# Designing a minibinder for a DUF1330 domain-containing protein

The target is a DUF1330 domain-containing protein from Actinomycetes.

Target sequence: MSKGYVIFTEKISDSDALAAYSAAAVPSVIAAGGTAIIAGPPHLVAEGNWHGDITVVLEFESVATANAWYTGPDYQAVIAQRHEAATSNVVILEGFTPPTLA

Starting binder sequence: SLSEEEFRERAEEAIERFREWMREEGVDEDEIEEAVELLRELVENPEKEEEVIRKLAKMAKKNKDFAENFIIFALGVGGPQGAEYLPLFVEYLQ

In silico complex, binder last:
């Protein structure tokens, strides 16, 4: 089954609020089986413009799980805290099924 | 929950990313090494967790970029251990 991904680009306006949001939100990610596989500033913006100071990529067992987490009551209860801390773009993407390598 | 081996691997990677990012932001190398030593102590000495996070929060009060990078560090560690760091950090940051 293909993994699901939620990608955040965050332009941070309040670092203390970001910490509070993160503390409130992370339990919901763990409960849904999600893992942060990327978090940080871009190493290089090679071309064009990149939105945000940091990019976060969460990986879930499926795109259905990713969508259920994002739209679910636990995450939605804290989403306003993210909006207080940062201006964000958020996208949910489906990965490919990984190839089986010998 | 993360196994001990997985936790240590993720923590070491997160510490190295933290060092790189602080350096990219132009933070003084002595301050970076002080922060890295605290992060290493946090990972290696869970009984000192509260004391160490208090010191990290004190550094973050002086430098907002430090606060952002600590959040990223905790996300990079992941699992219950990473999740536990954030509420304590928020408590002492205020």
């Amino acid at each position: 089954m293909s993994k699901g991904y939620v990608i955040f680009t965050e332009k941070i306006s309040d670092s203390d609020a970001l910490a509070a949001y993160s503390a409130a939100a992370v339990p919901s990610v763990i409960a849904a089986g999600g893992t942060a596989i990327i978090a940080g500033p871009p190493h290089l913006v090679a071309e064009g413009n990149w939105h945000g100071d940091i990019t976060v990529v969460l990986e879930f067992e499926s795109v259905a799980t990713a969508n259920a987490w994002y739209t679910g009551p636990d995450y939605q209860a804290v989403i306003a805290q993210r909006h207080e801390a940062a201006t964000s773009n958020v996208v949910i993407l489906e990965g490919f099924t990984p190839p089986t390598l010998a | 929950s993360l196994s001990e081996e997985e936790f240590r691997e993720r923590a070491e990677e997160a510490i190295e990313r933290f060092r790189e990012w602080m350096r990219e932001e132009g933070v003084d190398e002595d301050e970076i090494e002080e922060a890295v030593e605290l992060l290493r102590e946090l990972v290696e000495n869970p009984e000192k967790e509260e004391e160490v996070i208090r010191k990290l929060a004190k550094m973050a009060k002086k430098n907002k970029d430090f606060a952002e990078n600590f959040i990223i560090f905790a996300l990079g560690v992941g699992g219950p251990q990473g999740a536990e760091y954030l509420p304590l950090f928020v408590e002492y940051l205020q």

All structures here are computed rather than measured, so every effect on binding is a prediction too.

## Trial 1: A83P

Binder A83, in helix 5, grazes target V26 and I30. Could A83P boost affinity for the target?

Result: No, predicted binding falls sharply, and no reliable bound arrangement emerges. Proline restricts the backbone and lacks an amide hydrogen, so it may distort this part of the helix. The starting sequence remains the working design.

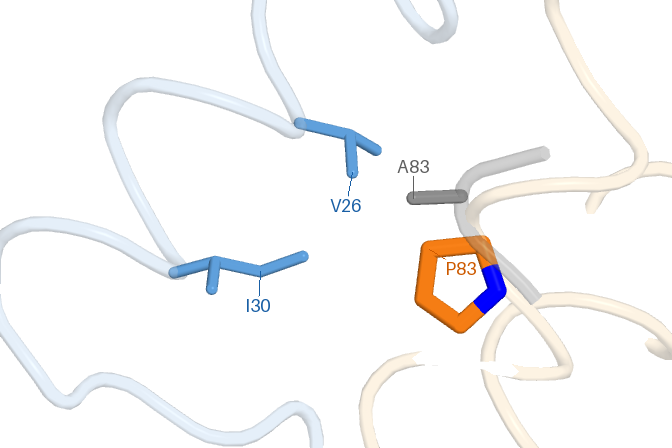
A83P beside target V26 and I30, with the old side chain gray, the new one orange and target residues blue. Only one of the repeated predictions is pictured each time, with dashes for its possible hydrogen bonds; the text goes by what most predictions agree on, which may be fewer bonds.

## Trial 2: E68L+V90L

Binder E68, in helix 4, rests against target I12 and S15 and hydrogen-bonds to the serine. Binder V90, in helix 5, meets target A19 and A20. What is the binding outcome of E68L+V90L?

Result: Predicted binding is severely impaired, and the binder cannot be placed with confidence. Either leucine might fit poorly, but their effects cannot be separated. Neither is kept.

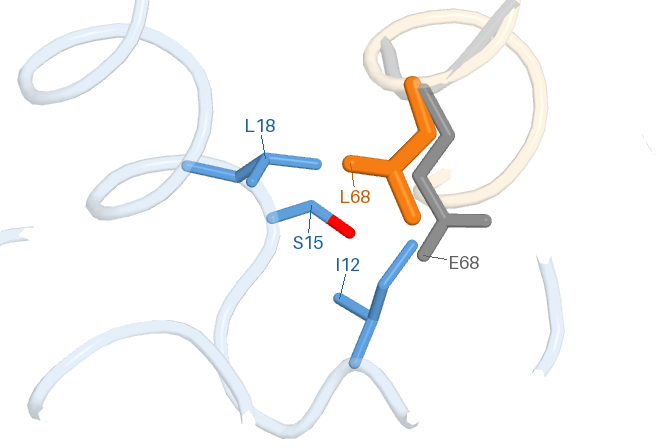
E68L, overlaid on the earlier design's pose, near target I12, S15 and L18.

## Trial 3: P87K

Binder P87, in helix 5, lies against target A23. How does binding shift, if at all, with P87K?

Result: Predicted binding shifts strongly upward. K87 only brushes target A23, but binder V90 now packs against that alanine. Removing proline probably lets the helix settle better onto the target. P87K enters the working design.

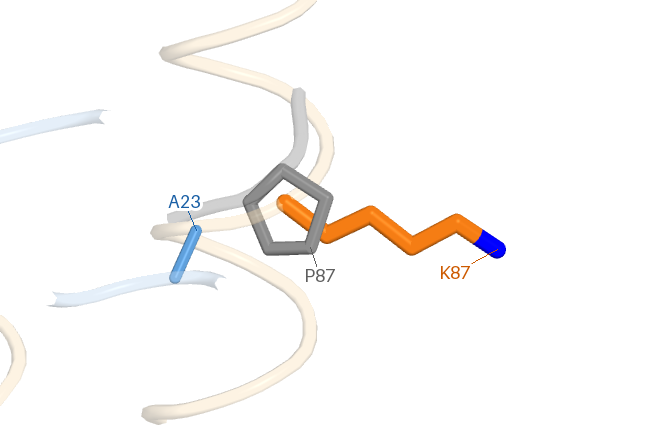
P87K beside target A23.

## Trial 4: W21Y+E68I

Binder W21, in helix 1, covers target G40 and P41, while binder E68 contacts target I12 and hydrogen-bonds to S15. How does W21Y+E68I bind compared with the working design?

Result: It is predicted to bind more tightly. Both new residues keep the old packing partners, though the hydrogen bond goes. Isoleucine may suit the nonpolar target I12 better than charged glutamate does, but tyrosine could also contribute. Both mutations are carried forward.

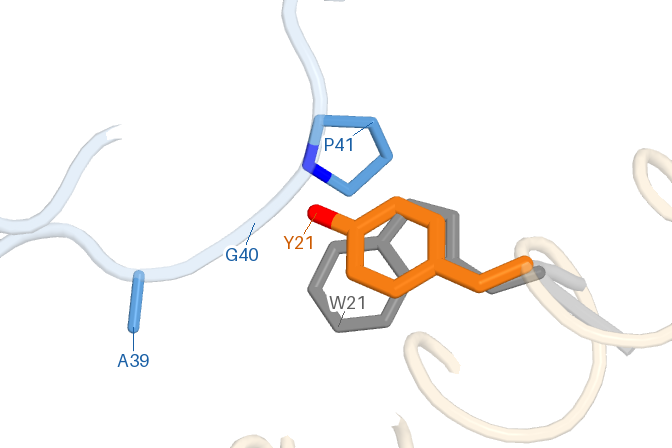
W21Y with target A39, G40 and P41.

## Trial 5: F89Y

Binder F89, in helix 5, leans on target A19. Does binding survive F89Y intact?

Result: Yes, predicted binding is about the same. Tyrosine still meets target A19, suggesting that the shared ring makes the contact and the hydroxyl adds little. The working design keeps F89.

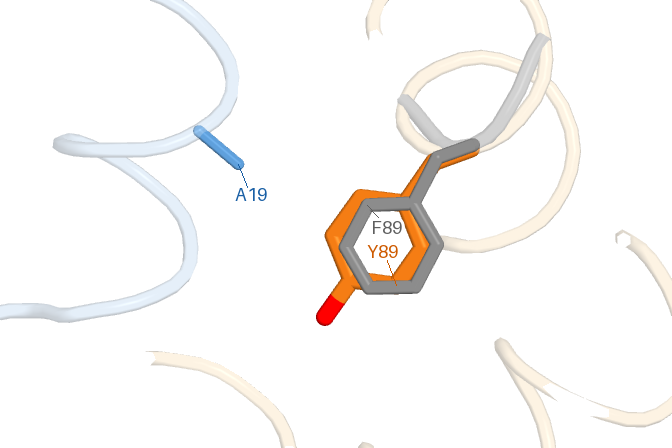
F89Y next to target A19.

## Trial 6: R10V+A83F+K87V

Binder R10, in helix 1, initially hydrogen-bonds to the backbone of target A36 but by now has no stable partner. Binder A83 skims target V26 and I30, and binder K87 skims target A23. Following R10V+A83F+K87V, how does the binder compare?

Result: It is predicted to bind far worse. F83 presses against target V26 and P27, while V87 stays in light contact with target A23. The bulky ring may hold helix 5 away, although no mutation is isolated. All are discarded.

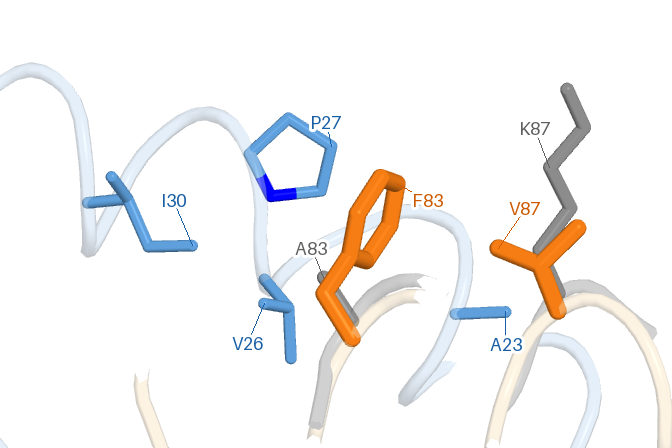
A83F and K87V with target A23, V26, P27 and I30.

## Trial 7: K64M+L86E+L93Q

In binder helix 4, K64 grazes target S15. In helix 5, L86 nestles among target S22, A23 and V26, and L93 brushes target D16 and A19. Could K64M+L86E+L93Q boost affinity?

Result: No, it is expected to reduce binding. E86 hydrogen-bonds to target S22 and the A23 backbone but loses V26. M64 and Q93 make only slight contacts, and binder F89 stops packing against target A19. The new bonds may not repay the lost nonpolar packing and the cost of burying a charge. The working design stands.

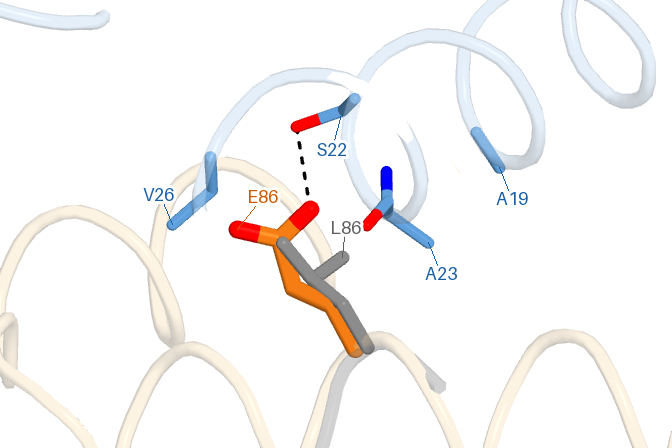
L86E among target A19, S22, A23 and V26.

## Trial 8: Y21A+I72A

Binder Y21 covers target G40 and P41, and binder I72, in helix 4, covers target A39 and G40. What does Y21A+I72A do to binding?

Result: Modelled binding is greatly impaired. Neither alanine reaches target G40, and binder V90 loses target A23, though binder E24 gains a hydrogen bond to target H43. Glycine offers no side chain, so the binder probably must supply the bulk here. The pair is rejected.

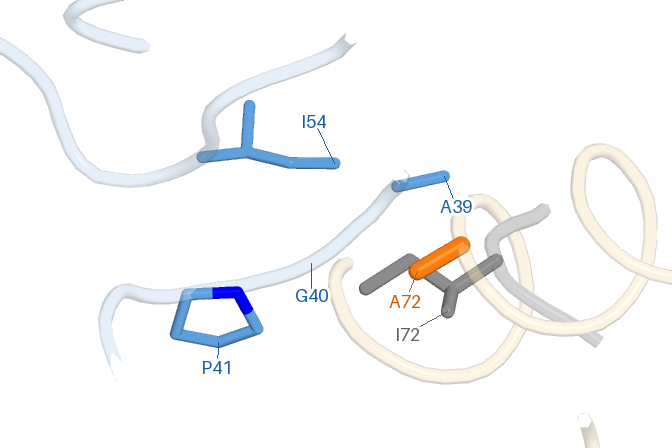
I72A with target A39, G40, P41 and I54.

## Trial 9: I72A+L75M+G79V

In binder helix 4, I72 sits on target A39 and G40, and L75 shares A39. Binder G79, in a loop, just reaches target I30. Which way, if any, does I72A+L75M+G79V move binding?

Result: Predicted binding moves steeply downward, leaving no dependable model of the complex. Lost bulk at 72, a reshaped side chain at 75 or a stiffer loop could each be responsible. None is retained.

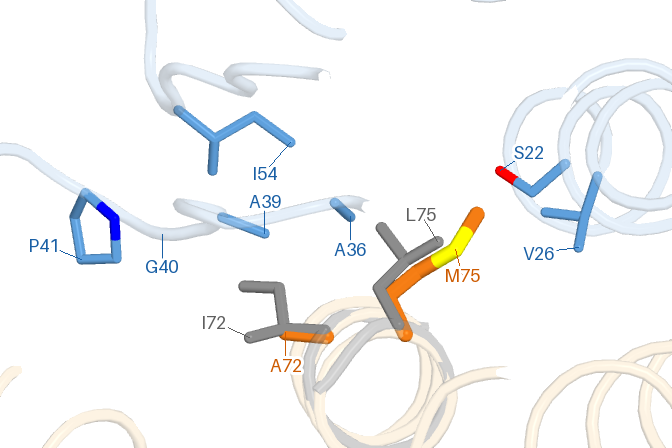
L75M and I72A, overlaid on the earlier pose, with target S22, V26, A36, A39, G40, P41 and I54.

## Trial 10: L75M+A83V+F89R

Binder L75 contacts target A39, binder A83 grazes target V26 and I30, and binder F89 rests on target A19. How does L75M+A83V+F89R bind relative to the working design?

Result: It is predicted to bind much more weakly, and its placement is uncertain. Crowding at 83 and a charge facing target A19 are plausible causes, and methionine may contribute. The working design is unchanged.

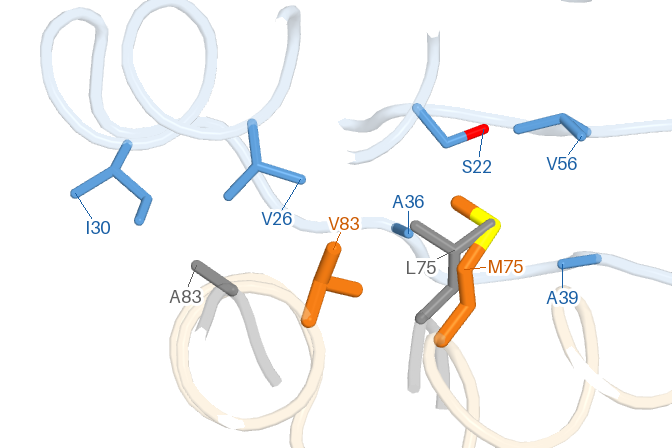
L75M and A83V with target S22, V26, I30, A36, A39 and V56.

## Trial 11: Y21R+I68Y+V90P

Binder Y21 meets target G40 and P41, binder I68 meets target I12 and S15, and binder V90 spans target A19, A20 and A23. Does binding withstand Y21R+I68Y+V90P?

Result: No, predicted binding weakens drastically, with no trustworthy docked structure. Proline may disrupt helix 5, but two other packing residues change with it, so the cause stays open. All three are dropped.

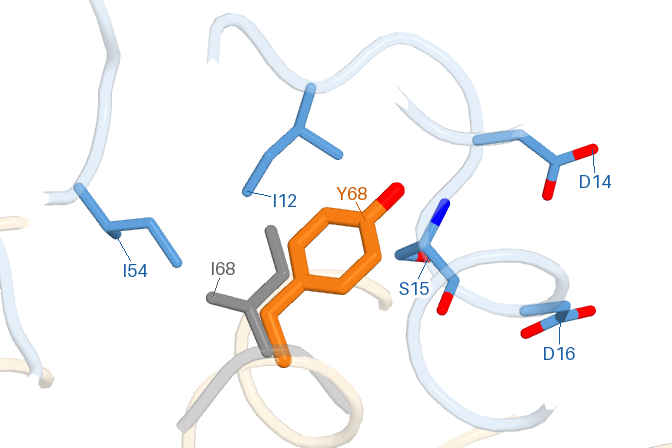
I68Y, overlaid on the earlier pose, near target I12, D14, S15, D16 and I54.

## Trial 12: I68A

Binder I68 packs against target I12 and S15. After I68A, how does the binder compare with the working design?

Result: It is predicted to bind worse. Alanine hardly reaches either partner. Target S15 gains a backbone hydrogen bond from binder K64 and packing from binder A67, but these apparently cannot replace isoleucine's nonpolar bulk. I68 stays.

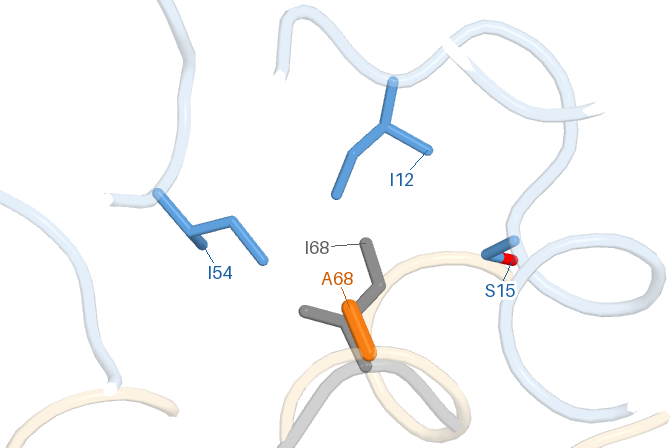
I68A with target I12, S15 and I54.

## Trial 13: I71V+I72L

In binder helix 4, I71 contacts target L18 and A19, and I72 contacts target A39 and G40. Could I71V+I72L strengthen binding?

Result: No, computed binding stays roughly level. V71 loses target L18, L72 adds target I54, and binder K64 forms a salt bridge with target D16. Gains and losses may cancel, or both mutations may simply be mild. The isoleucines remain.

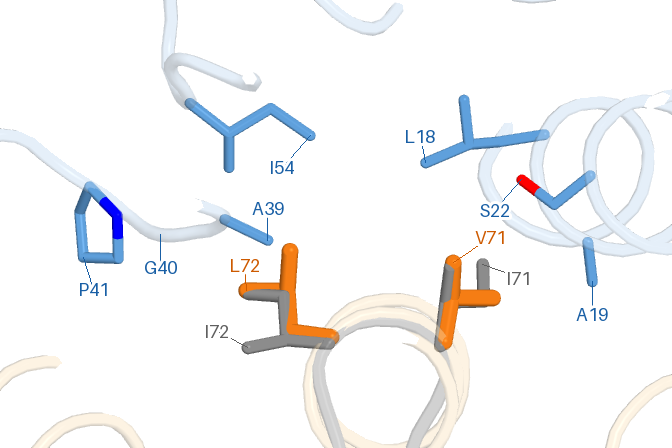
I72L and I71V with target L18, A19, S22, A39, G40, P41 and I54.

## Trial 14: E9R+E16R+V52A

Binder E9 and E16, in helix 1, and V52, in helix 3, have no lasting contact with the target. What outcome follows from E9R+E16R+V52A?

Result: Predicted binding improves. The new residues also lack stable target partners, so contacts do not explain the gain. Both proteins are acidic overall, and trading glutamates for arginines might ease long-range repulsion, though V52A could matter too. All three join the working design.

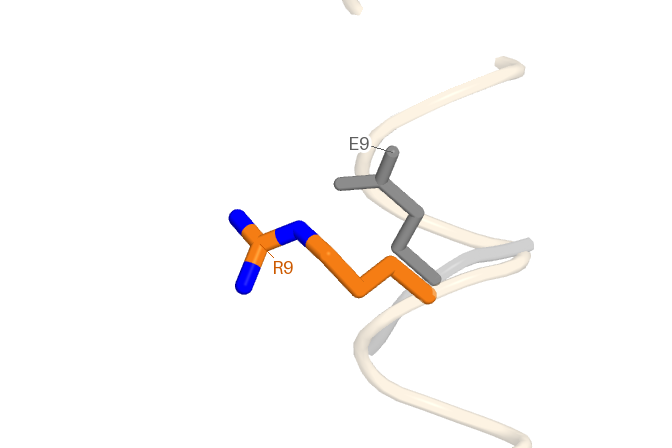
E9R, with no target residue near enough to be drawn.

## Trial 15: Y21A+I72P

Binder Y21 now rests on target P41, and binder I72 on target A39 and G40. Does Y21A+I72P shift binding, and in which direction?

Result: Predicted binding shifts far downward. P72 keeps both partners, but A21 scarcely reaches target P41, and binder L86 loses target V26. Losing the ring and straining helix 4 with proline may both cost binding. Neither mutation is adopted.

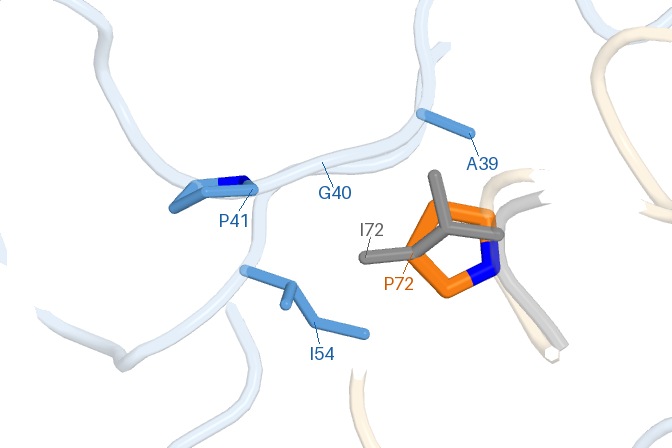
I72P with target A39, G40, P41 and I54.

## Trial 16: L86A

Binder L86 sits among S22, A23 and V26 on the target's helix. How tightly does L86A bind compared with the working design?

Result: Far more weakly, by prediction. Alanine retains only target A23. Binder K64, A67 and I68 gain contacts, but I68, I71 and F89 lose their packing against target S15, L18 and A19, respectively. Leucine therefore appears to anchor the wider interface, and it stays.

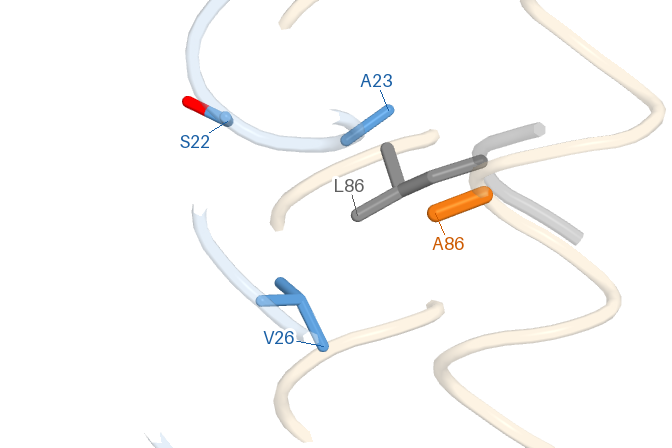
L86A facing target S22, A23 and V26.

## Trial 17: R9E+I68F

Binder R9 has no regular target partner, while binder I68 meets target I12 and S15. Does binding come through R9E+I68F intact?

Result: No, modelled binding weakens greatly. F68 keeps target I12 but trades S15 for I54, binder I72 trades target A39 for I54, and binder K64 forms a salt bridge with target D16. The ring may displace helix 4, and the restored glutamate may add repulsion. Both are set aside.

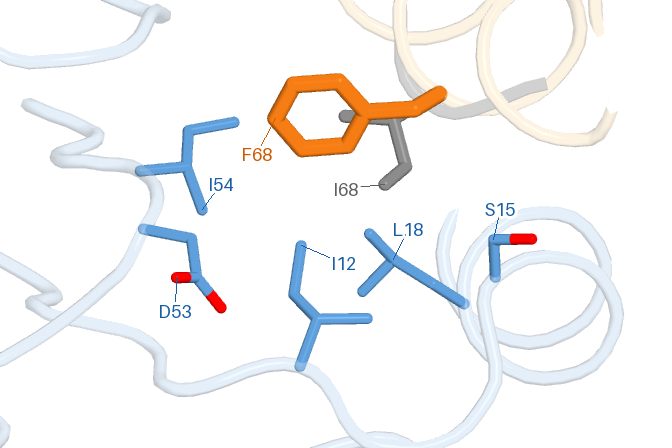
I68F with target I12, S15, L18, D53 and I54.

## Trial 18: A67E+K87R

Binder A67, in helix 4, lightly touches target S15, as binder K87 does target A23. With A67E+K87R, how does the binder compare?

Result: It is predicted to bind comparably. E67 hydrogen-bonds to target S15 but lies against the likewise negative D16. Binder K64 gains a salt bridge to that aspartate, binder F89 loses target A19, and R87 only grazes target A23. These effects may balance, and the working design stands.

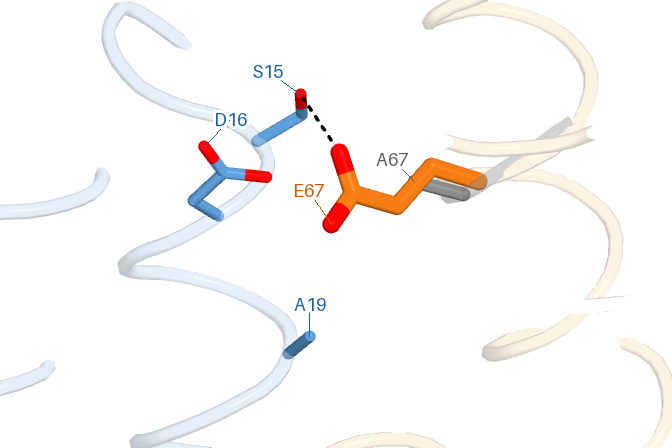
A67E near target S15, D16 and A19.

## The resulting design

The best design overall carries E9R+E16R+W21Y+V52A+E68I+P87K. It is predicted to bind far better than the start, with a confidently modelled interface.

Final sequence: SLSEEEFRRRAEEAIRRFREYMREEGVDEDEIEEAVELLRELVENPEKEEEAIRKLAKMAKKNKDFAINFIIFALGVGGPQGAEYLKLFVEYLQ

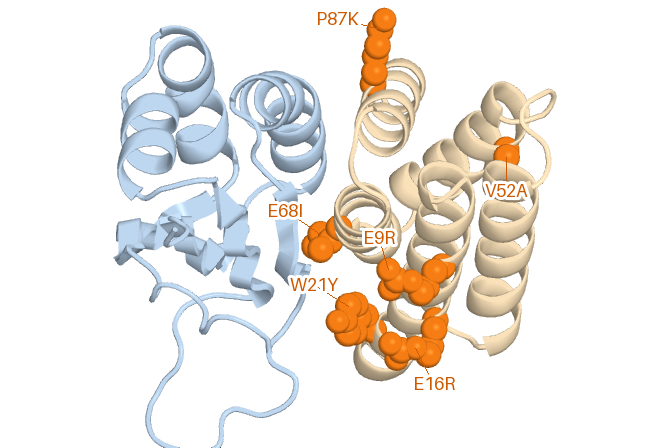
The whole final complex, with the target pale blue, the binder pale orange and side chains that differ from the start as orange spheres.

## What this target wants from a binder

The predictions favor medium-sized nonpolar side chains against a target surface rich in small residues. Along the target's helix, binder L86 is the clearest anchor, supported by I71, V90 and an aromatic ring at 89. Binder I68 suits target I12 and S15 better than alanine does. Over target A36, A39, G40 and P41, the favored binder set is L75, I72 and Y21, with leucine tolerated at 72 alongside valine at 71.

The models also favor keeping binder A83 small and replacing the proline at 87 with lysine. E9R+E16R+V52A helps as a group, possibly by reducing negative charge.

They argue against shrinking binder L86 or I68 and against proline in the contacting helices. With less certainty, because the mutations come in combinations, they also disfavor alanines at 21 and 72, aromatic rings at 68, methionine at 75 and a charge at 86, even one that brings new hydrogen bonds.